# Side-chain replacements in a minibinder for ribosome-recycling factor

The surface covered by this binder lies along helices of *Escherichia coli* ribosome-recycling factor and is rich in long polar and charged side chains. The binder was a small helical protein of 63 residues.

Target sequence: MISDIRKDAEVRMDKCVEAFKTQISKIRTGGGGTEERRKDLTKIVRGEAEQARVAVRNVRRDANDKVKALLKDKEISEDDDRRSQDDVQKLTDAAIKKIEAALADKEAELMQF

Starting binder: MSEEERERELARRRRTLEEILELAKQAGNEQLAKSVAQSLADGDLYPSDEALWRRVAEEELAQ

Predicted structure:
């Protein structure tokens, strides 16, 4: 029950990360690499990263809400709820780290012109 | 952790996100400001978000 909630959250967060990677792969430095163009593309990529992080946080919220419902129904203890929230937070941190890594790689690519 | 300690920690988290919201506004990053404001409104007070959002806002202010 808690493990199903956590597994669903992990899958959904992975999808958020992959969607972000796909979206920023469309952003290209196709020549004419002026400083103004580079700044514009960097802002766009950073905006996509924030939207991806919002999506990950929404998954976290949904998972934690489901676990809180189990606590309210007395199906789990307060300790179970805290441990589950910690586990979901670890998934969230991992997803955010992947978004940050992809963002950093893309920013480095944009800077090479 | 006692209920009072938990309430103090949540209050600290809320204050920290409010500070970050101001930094995002000073940076002119409306999308970040909206994200921080939404977390405050939803009661989503997570320390890992604090570190990330503060870094983003501060990097933009330094540019």
């Amino acid at each position: 029950m808690i493990s199903d909630i956590r597994k669903d959250a992990e899958v959904r967060m992975d999808k958020c990360v992959e969607a972000f990677k796909t979206q920023i792969s469309k952003i290209r430095t196709g020549g004419g690499g002026t400083e103004e163009r580079r700044k514009d593309l960097t802002k766009i990529v950073r905006g996509e990263a924030e939207q991806a992080r919002v999506a990950v946080r929404n998954v976290r919220r949904d998972a934690n809400d489901k676990v809180k419902a189990l606590l309210k129904d007395k199906e789990i203890s307060e300790d179970d709820d805290r441990r589950s929230q910690d586990d979901v937070q670890k998934l969230t941190d991992a997803a955010i780290k992947k978004i940050e890594a992809a963002l950093a790689d893309k920013e480095a690519e944009l800077m090479q012109f | 952790m006692s209920e009072e300690e938990r309430e103090r920690e949540l209050a600290r988290r809320r204050r920290t996100l409010e500070e970050i919201l101001e930094l995002a506004k000073q940076a002119g990053n409306e999308q970040l400001a909206k994200s921080v404001a939404q977390s405050l409104a939803d009661g989503d007070l997570y320390p890992s978000d604090e570190a990330l959002w503060r870094r983003v806002a501060e990097e933009e202010l330094a540019q």

Every structure and outcome described here was computed, and no binding was measured. Each variant was made from the working design, the best one up to that point, and compared with it. All replacements were in the binder. The starting design could not be placed reliably on the target, so its residues had no contacts that could be assigned.

## Helices 2 and 3 and the connecting loop

Variant 1 combined D42N in helix 2 with A51E and L52I in helix 3. It scored level with the starting design. Trading one acid for another elsewhere and reshaping a hydrophobic side chain left the binding position unresolved.

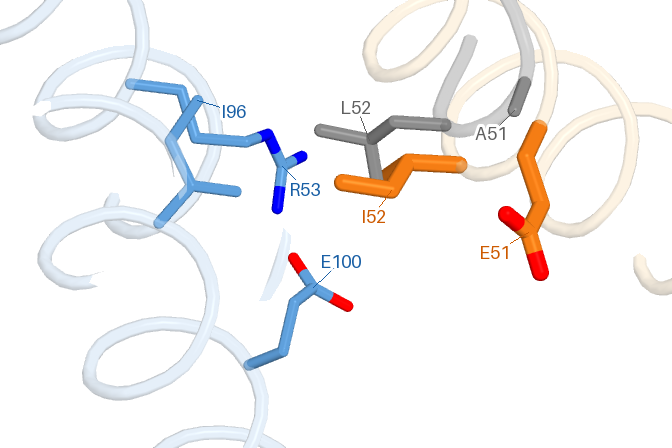
L52I and A51E near target R53, I96 and E100, with old side chains in gray, new ones in orange and target residues in blue. Only one of the repeated predictions is pictured each time, with dashes for its possible hydrogen bonds; only those that persist from model to model count as bonds in the text.

Variant 2 carried M1I at the amino terminus, L32K in helix 2 and D49S in helix 3. It scored below the starting design. The binder had exchanged a leucine for a charged residue and lost a carboxylate, but no dependable contacts showed which mattered.

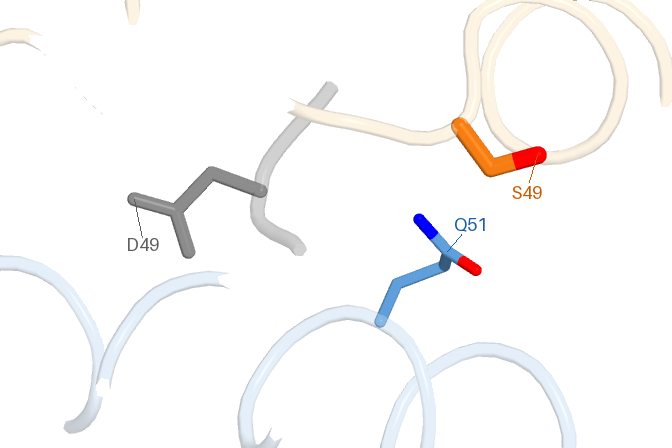
D49S near target Q51, with the old binder superimposed on the variant's pose.

Variant 3 paired L52I with E60A, which removed an acid late in helix 3. The predicted outcome was essentially unchanged, and the placement remained uncertain.

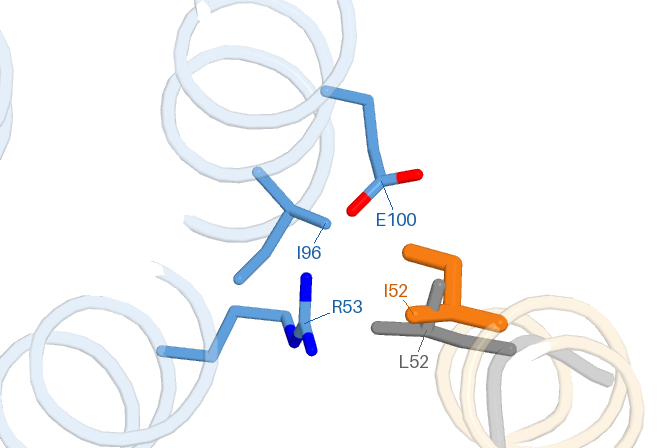
L52I beside target R53, I96 and E100.

Variant 4 made D44Q and Y46S in the loop between helices 2 and 3, and Q63W at the carboxyl terminus. The result was a predicted loss. The loop had given up a charge and an aromatic ring, with no settled interface to explain the effect.

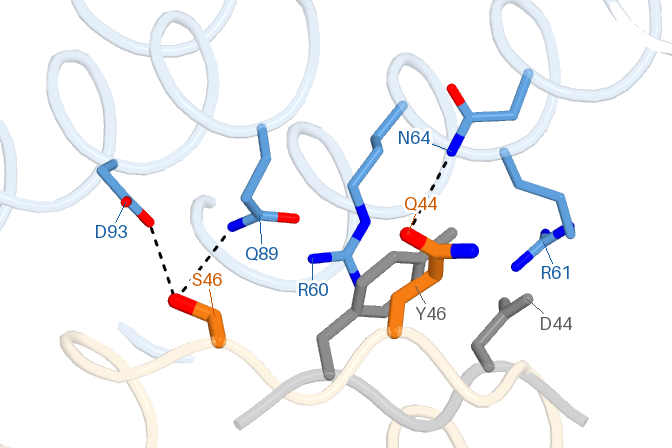
Y46S and D44Q with target R60, R61, N64, Q89 and D93.

In variant 5, D42F put an aromatic ring in helix 2, while D49E lengthened an acid in helix 3. The pair was computed to be unfavorable. Again no reliable arrangement emerged, and retaining the charge at position 49 had not prevented a decline.

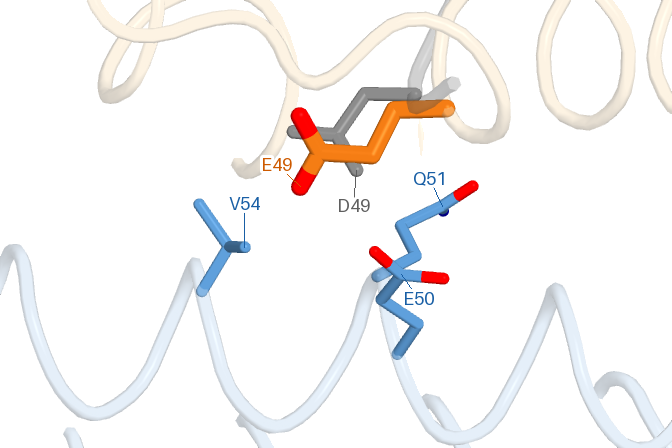
D49E near target E50, Q51 and V54, with the old binder superimposed on the variant's pose.

Variant 6 altered only the loop, through D44N and Y46A. It scored below the starting design and had no well-defined position. Together with variant 4, it suggested that the loop's aspartate, its tyrosine or both were useful.

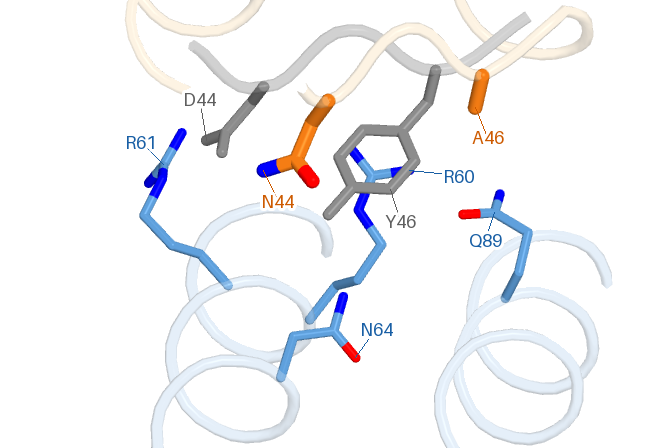
Y46A and D44N with target R60, R61, N64 and Q89.

Variant 7 added an acid to helix 2 with S35D and removed one from helix 3 with D49Y. This brought a predicted loss, with no trustworthy contacts to account for it.

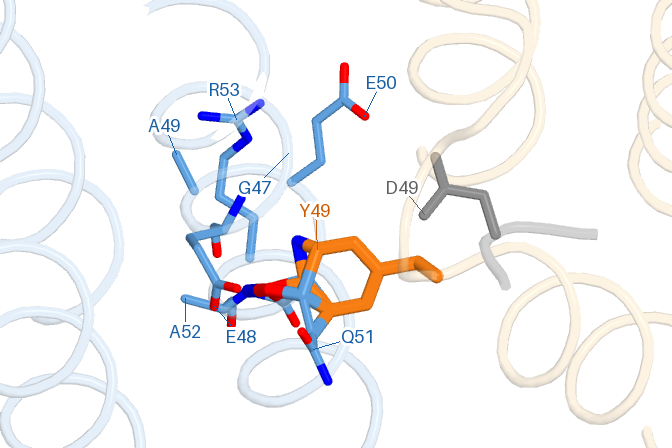
D49Y near target residues G47 through R53, with the old binder superimposed on the variant's pose.

Variant 8 combined D42N in helix 2 with W53M and R55K in helix 3. It scored far above the starting design and became the working design. The binder now sat in a defined position, with M53 resting against target R57 and N42 grazing target R61. K55 had no persistent partner. Flexible methionine may have fitted along the arginine's hydrocarbon stem more easily than bulky tryptophan, although no replacement was tested alone. D42N had not been enough in variant 1.

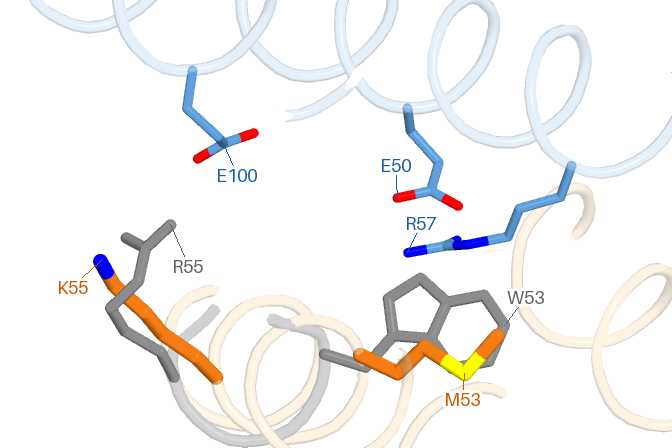
W53M and R55K with target E50, R57 and E100.

## The helix faces and target R46, R53, R61 and E100

Variant 9 introduced Q38M and L52R. In the working design, the binder's Q38 lay against target R61, and its L52 against target R53 and E100. The predicted loss was large, and the binder no longer held a defined position. An arginine at 52 would have placed positive charge beside target R53 and removed a nonpolar packing surface. That was a plausible cause, though Q38M may have contributed.

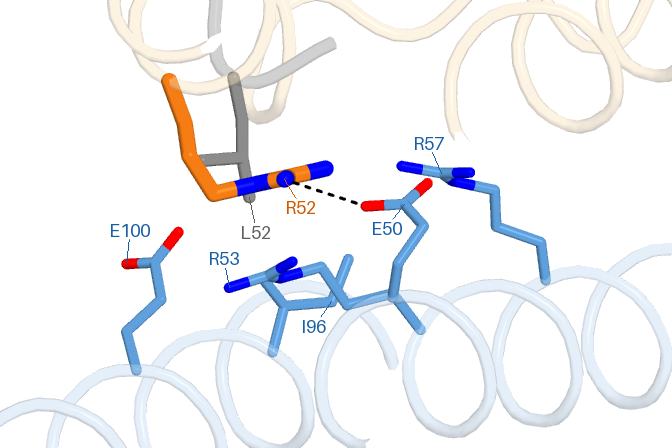
L52R among target E50, R53, R57, I96 and E100.

Variant 10 changed the same two residues, and so the same contacts, with Q38N and L52I. It scored above the working design and replaced it. The shorter N38 lost steady contact with the target, while I52 packed against target E100. Elsewhere, the binder's Q31 settled against target E50, its S35 hydrogen-bonded to that glutamate, and its N42 formed a hydrogen bond involving the backbone with target R61. The gain may therefore have come from a reseating of helix 2. L52I had made no evident difference in variants 1 and 3, when the binder was still unplaced.

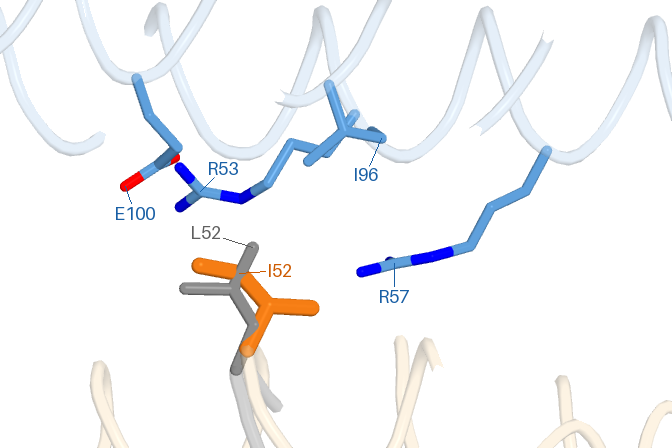
L52I with target R53, R57, I96 and E100.

Variant 11 trimmed helix 3 with V56A and E60A. The binder's V56 had only brushed target R53, and its E60 had only brushed target R46. The pair was computed to be favorable and was carried forward. A56 still grazed R53, and A60 made no lasting contact. The binder's E59 now packed against target R46 and formed a salt bridge with it, although it also came near the like charge of target E107 and the N42 hydrogen bond disappeared. Smaller neighbors may have let E59 approach the arginine, and alanine also suits a helix well.

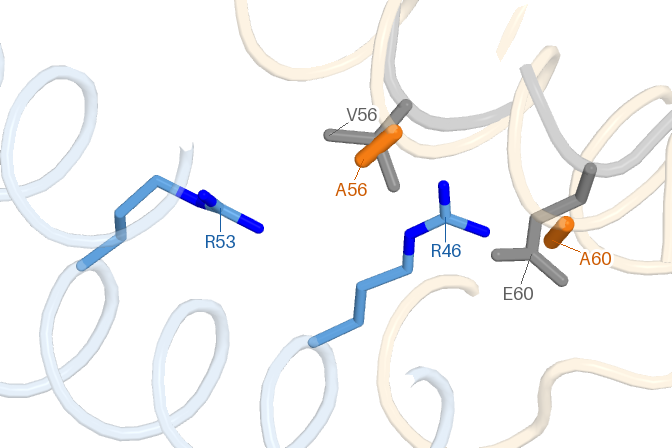
V56A and E60A near target R46 and R53.

## The interface margin and the acid opposite target R57 and R60

Variant 12 made N38Q and L40I in helix 2 and G43N in the loop. None of the old residues touched the target consistently. The variant scored about even with the working design, which was retained. The new side chains were also out of contact, which probably explained the tolerance.

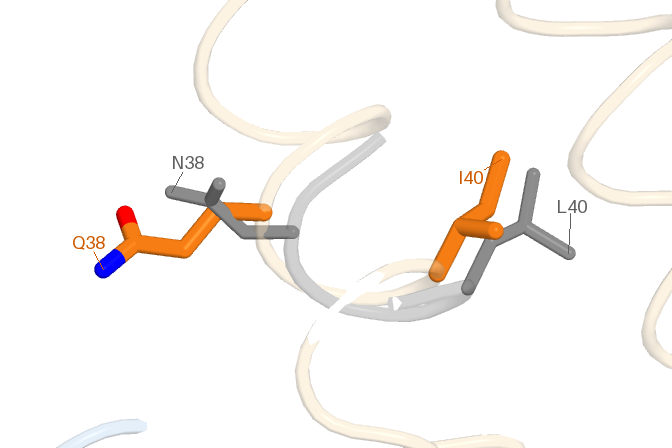
N38Q and L40I, with no target residue near enough to draw.

Variant 13 joined N38Q and L40I to A51E in helix 3, another position without a steady target partner. The computed effect was neutral. None of the new residues engaged the target. The binder's D49 lost its salt bridge to target R57, so that particular pairing appeared dispensable here.

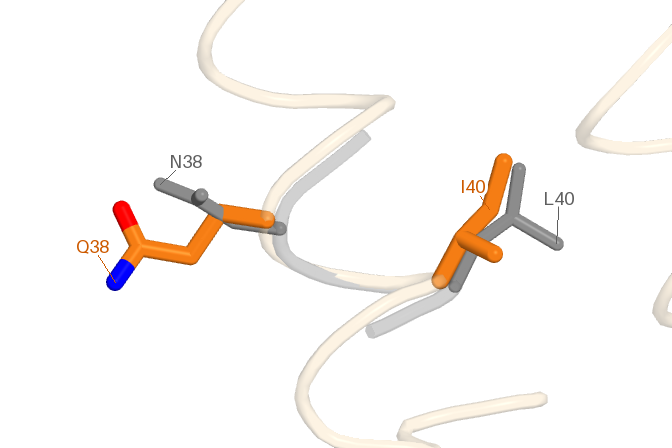
N38Q and L40I, shown without target residues because none lies close by.

Variant 14 combined N42L, D49K and A56Q. The binder's N42 had packed on target R61, and its A56 had grazed target R53. Its D49 had lain against target R57 and formed salt bridges with R57 and R60. The variant scored far below the working design and could not be placed reliably. Reversing the charge opposite those arginines probably turned attraction into repulsion, although the other replacements could also have disturbed the fit.

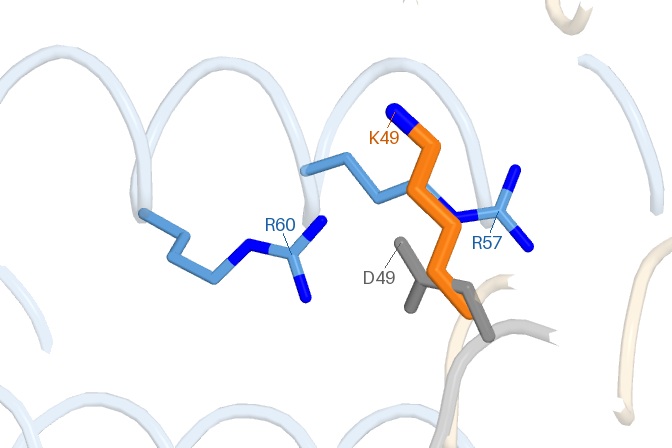
D49K facing target R57 and R60, with the variant superimposed on the earlier design's pose.

Variant 15 paired G43N with A51E, both at sites lacking steady target contact. There was neither a predicted gain nor a loss. The new residues also stayed clear of the target, as they had in variants 12 and 13.

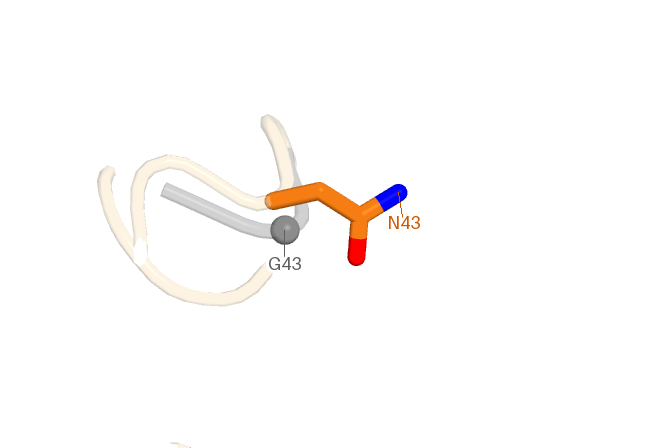
G43N, with no target residue close enough to show.

Variant 16 combined N38Q with E50I in helix 3, and neither old residue had a regular target partner. It scored much the same as the working design. Neither new residue found a partner, and the binder's M53 came away from target R57 without evident cost. The repeated tolerance of glutamine at 38 hinted that L52I had mattered more than Q38N in variant 10.

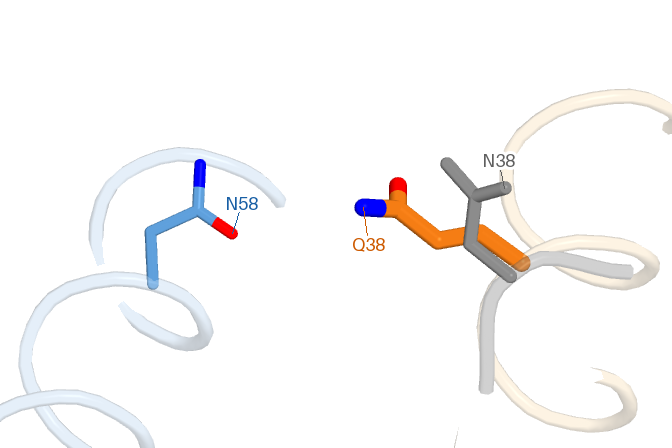
N38Q near target N58.

## Polar contacts along helix 2 and the loop

Variant 17 introduced Q31R and Y46R. The binder's Q31 had packed against target G47 and E50 and hydrogen-bonded to the backbone of G47. Its Y46 had rested on target R60 and hydrogen-bonded to target N64. The pair was computed to be strongly unfavorable, and the defined placement vanished. Arginine at 46 would have set a positive charge against R60 in place of a flat ring, while arginine at 31 may have been too long to preserve the backbone bond. Either could explain the loss, though serine and alanine at 46 had also appeared in lower-scoring variants.

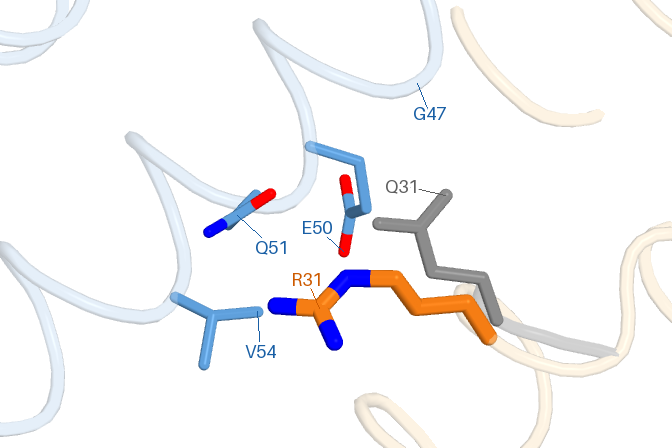
Q31R near target G47, E50, Q51 and V54, with the variant superimposed on the earlier design's pose.

Variant 18 carried S35N, D49T and Q63L. The binder's S35 had hydrogen-bonded to target E50, its D49 had paired with target R57 and R60, and its Q63 had skimmed target K39, T42, K43 and R46. The outcome was a large predicted loss, with no reliable position remaining. Threonine could not form salt bridges, and asparagine may have fitted poorly in place of serine. Every variant that replaced D49 had declined, even with glutamate, suggesting that both length and charge mattered, though each also carried other replacements.

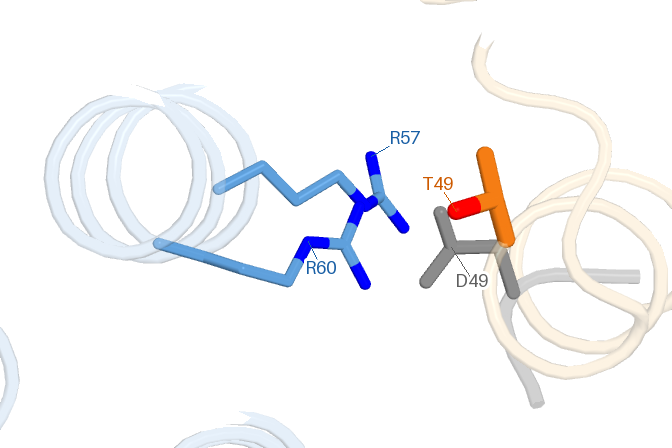
D49T opposite target R57 and R60, with the variant superimposed on the earlier design's pose.

## What the target surface favored

Variant 11 was the best design overall. It carried Q38N, D42N, L52I, W53M, R55K, V56A and E60A, scored far above the start, and had a confidently predicted interface.

Final binder: MSEEERERELARRRRTLEEILELAKQAGNEQLAKSVANSLANGDLYPSDEAIMRKAAEEALAQ

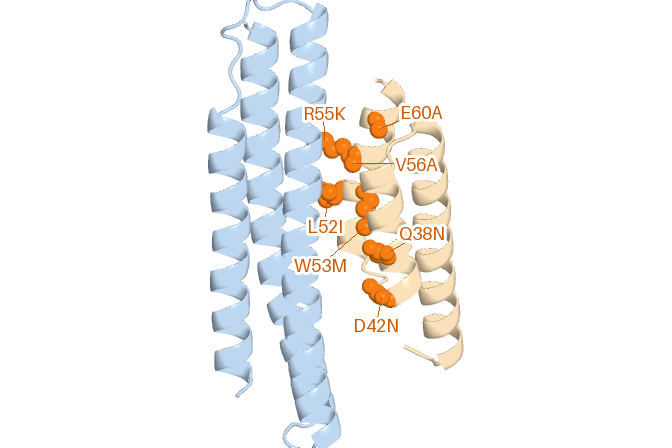
The final complex, with the target in pale blue, the binder in pale orange and side chains that differ from the start as orange spheres.

The predictions favored acids opposite the target's arginines: binder D49 with R57 and R60, D44 with R61, and E59 with R46, despite the nearby target E107. Binder K55 supplied the opposite polarity in a salt bridge with target E100.

Packing came from a branched hydrophobic residue at binder position 52, against target R53, I96 and E100, and from methionine at 53 and asparagine at 42, against target R57 and R61 respectively. Tyrosine at 46 offered a ring for target R60 and a hydrogen bond for target N64. Neutral polar residues completed the interface, with binder Q31 bonding to the backbone of target G47, S35 to target E50, and S48 to target Q89.

Alanine was favored at binder positions 56 and 60 when introduced together, while positions 38, 40, 43, 50 and 51 tolerated the replacements tried. Although these inferences came from combined replacements, the predictions argued against losing the aspartate at 49 or the tyrosine at 46, enlarging the polar residues at 31 and 35, and placing positive charge at 46, 49 or 52, where it would face the target's arginines.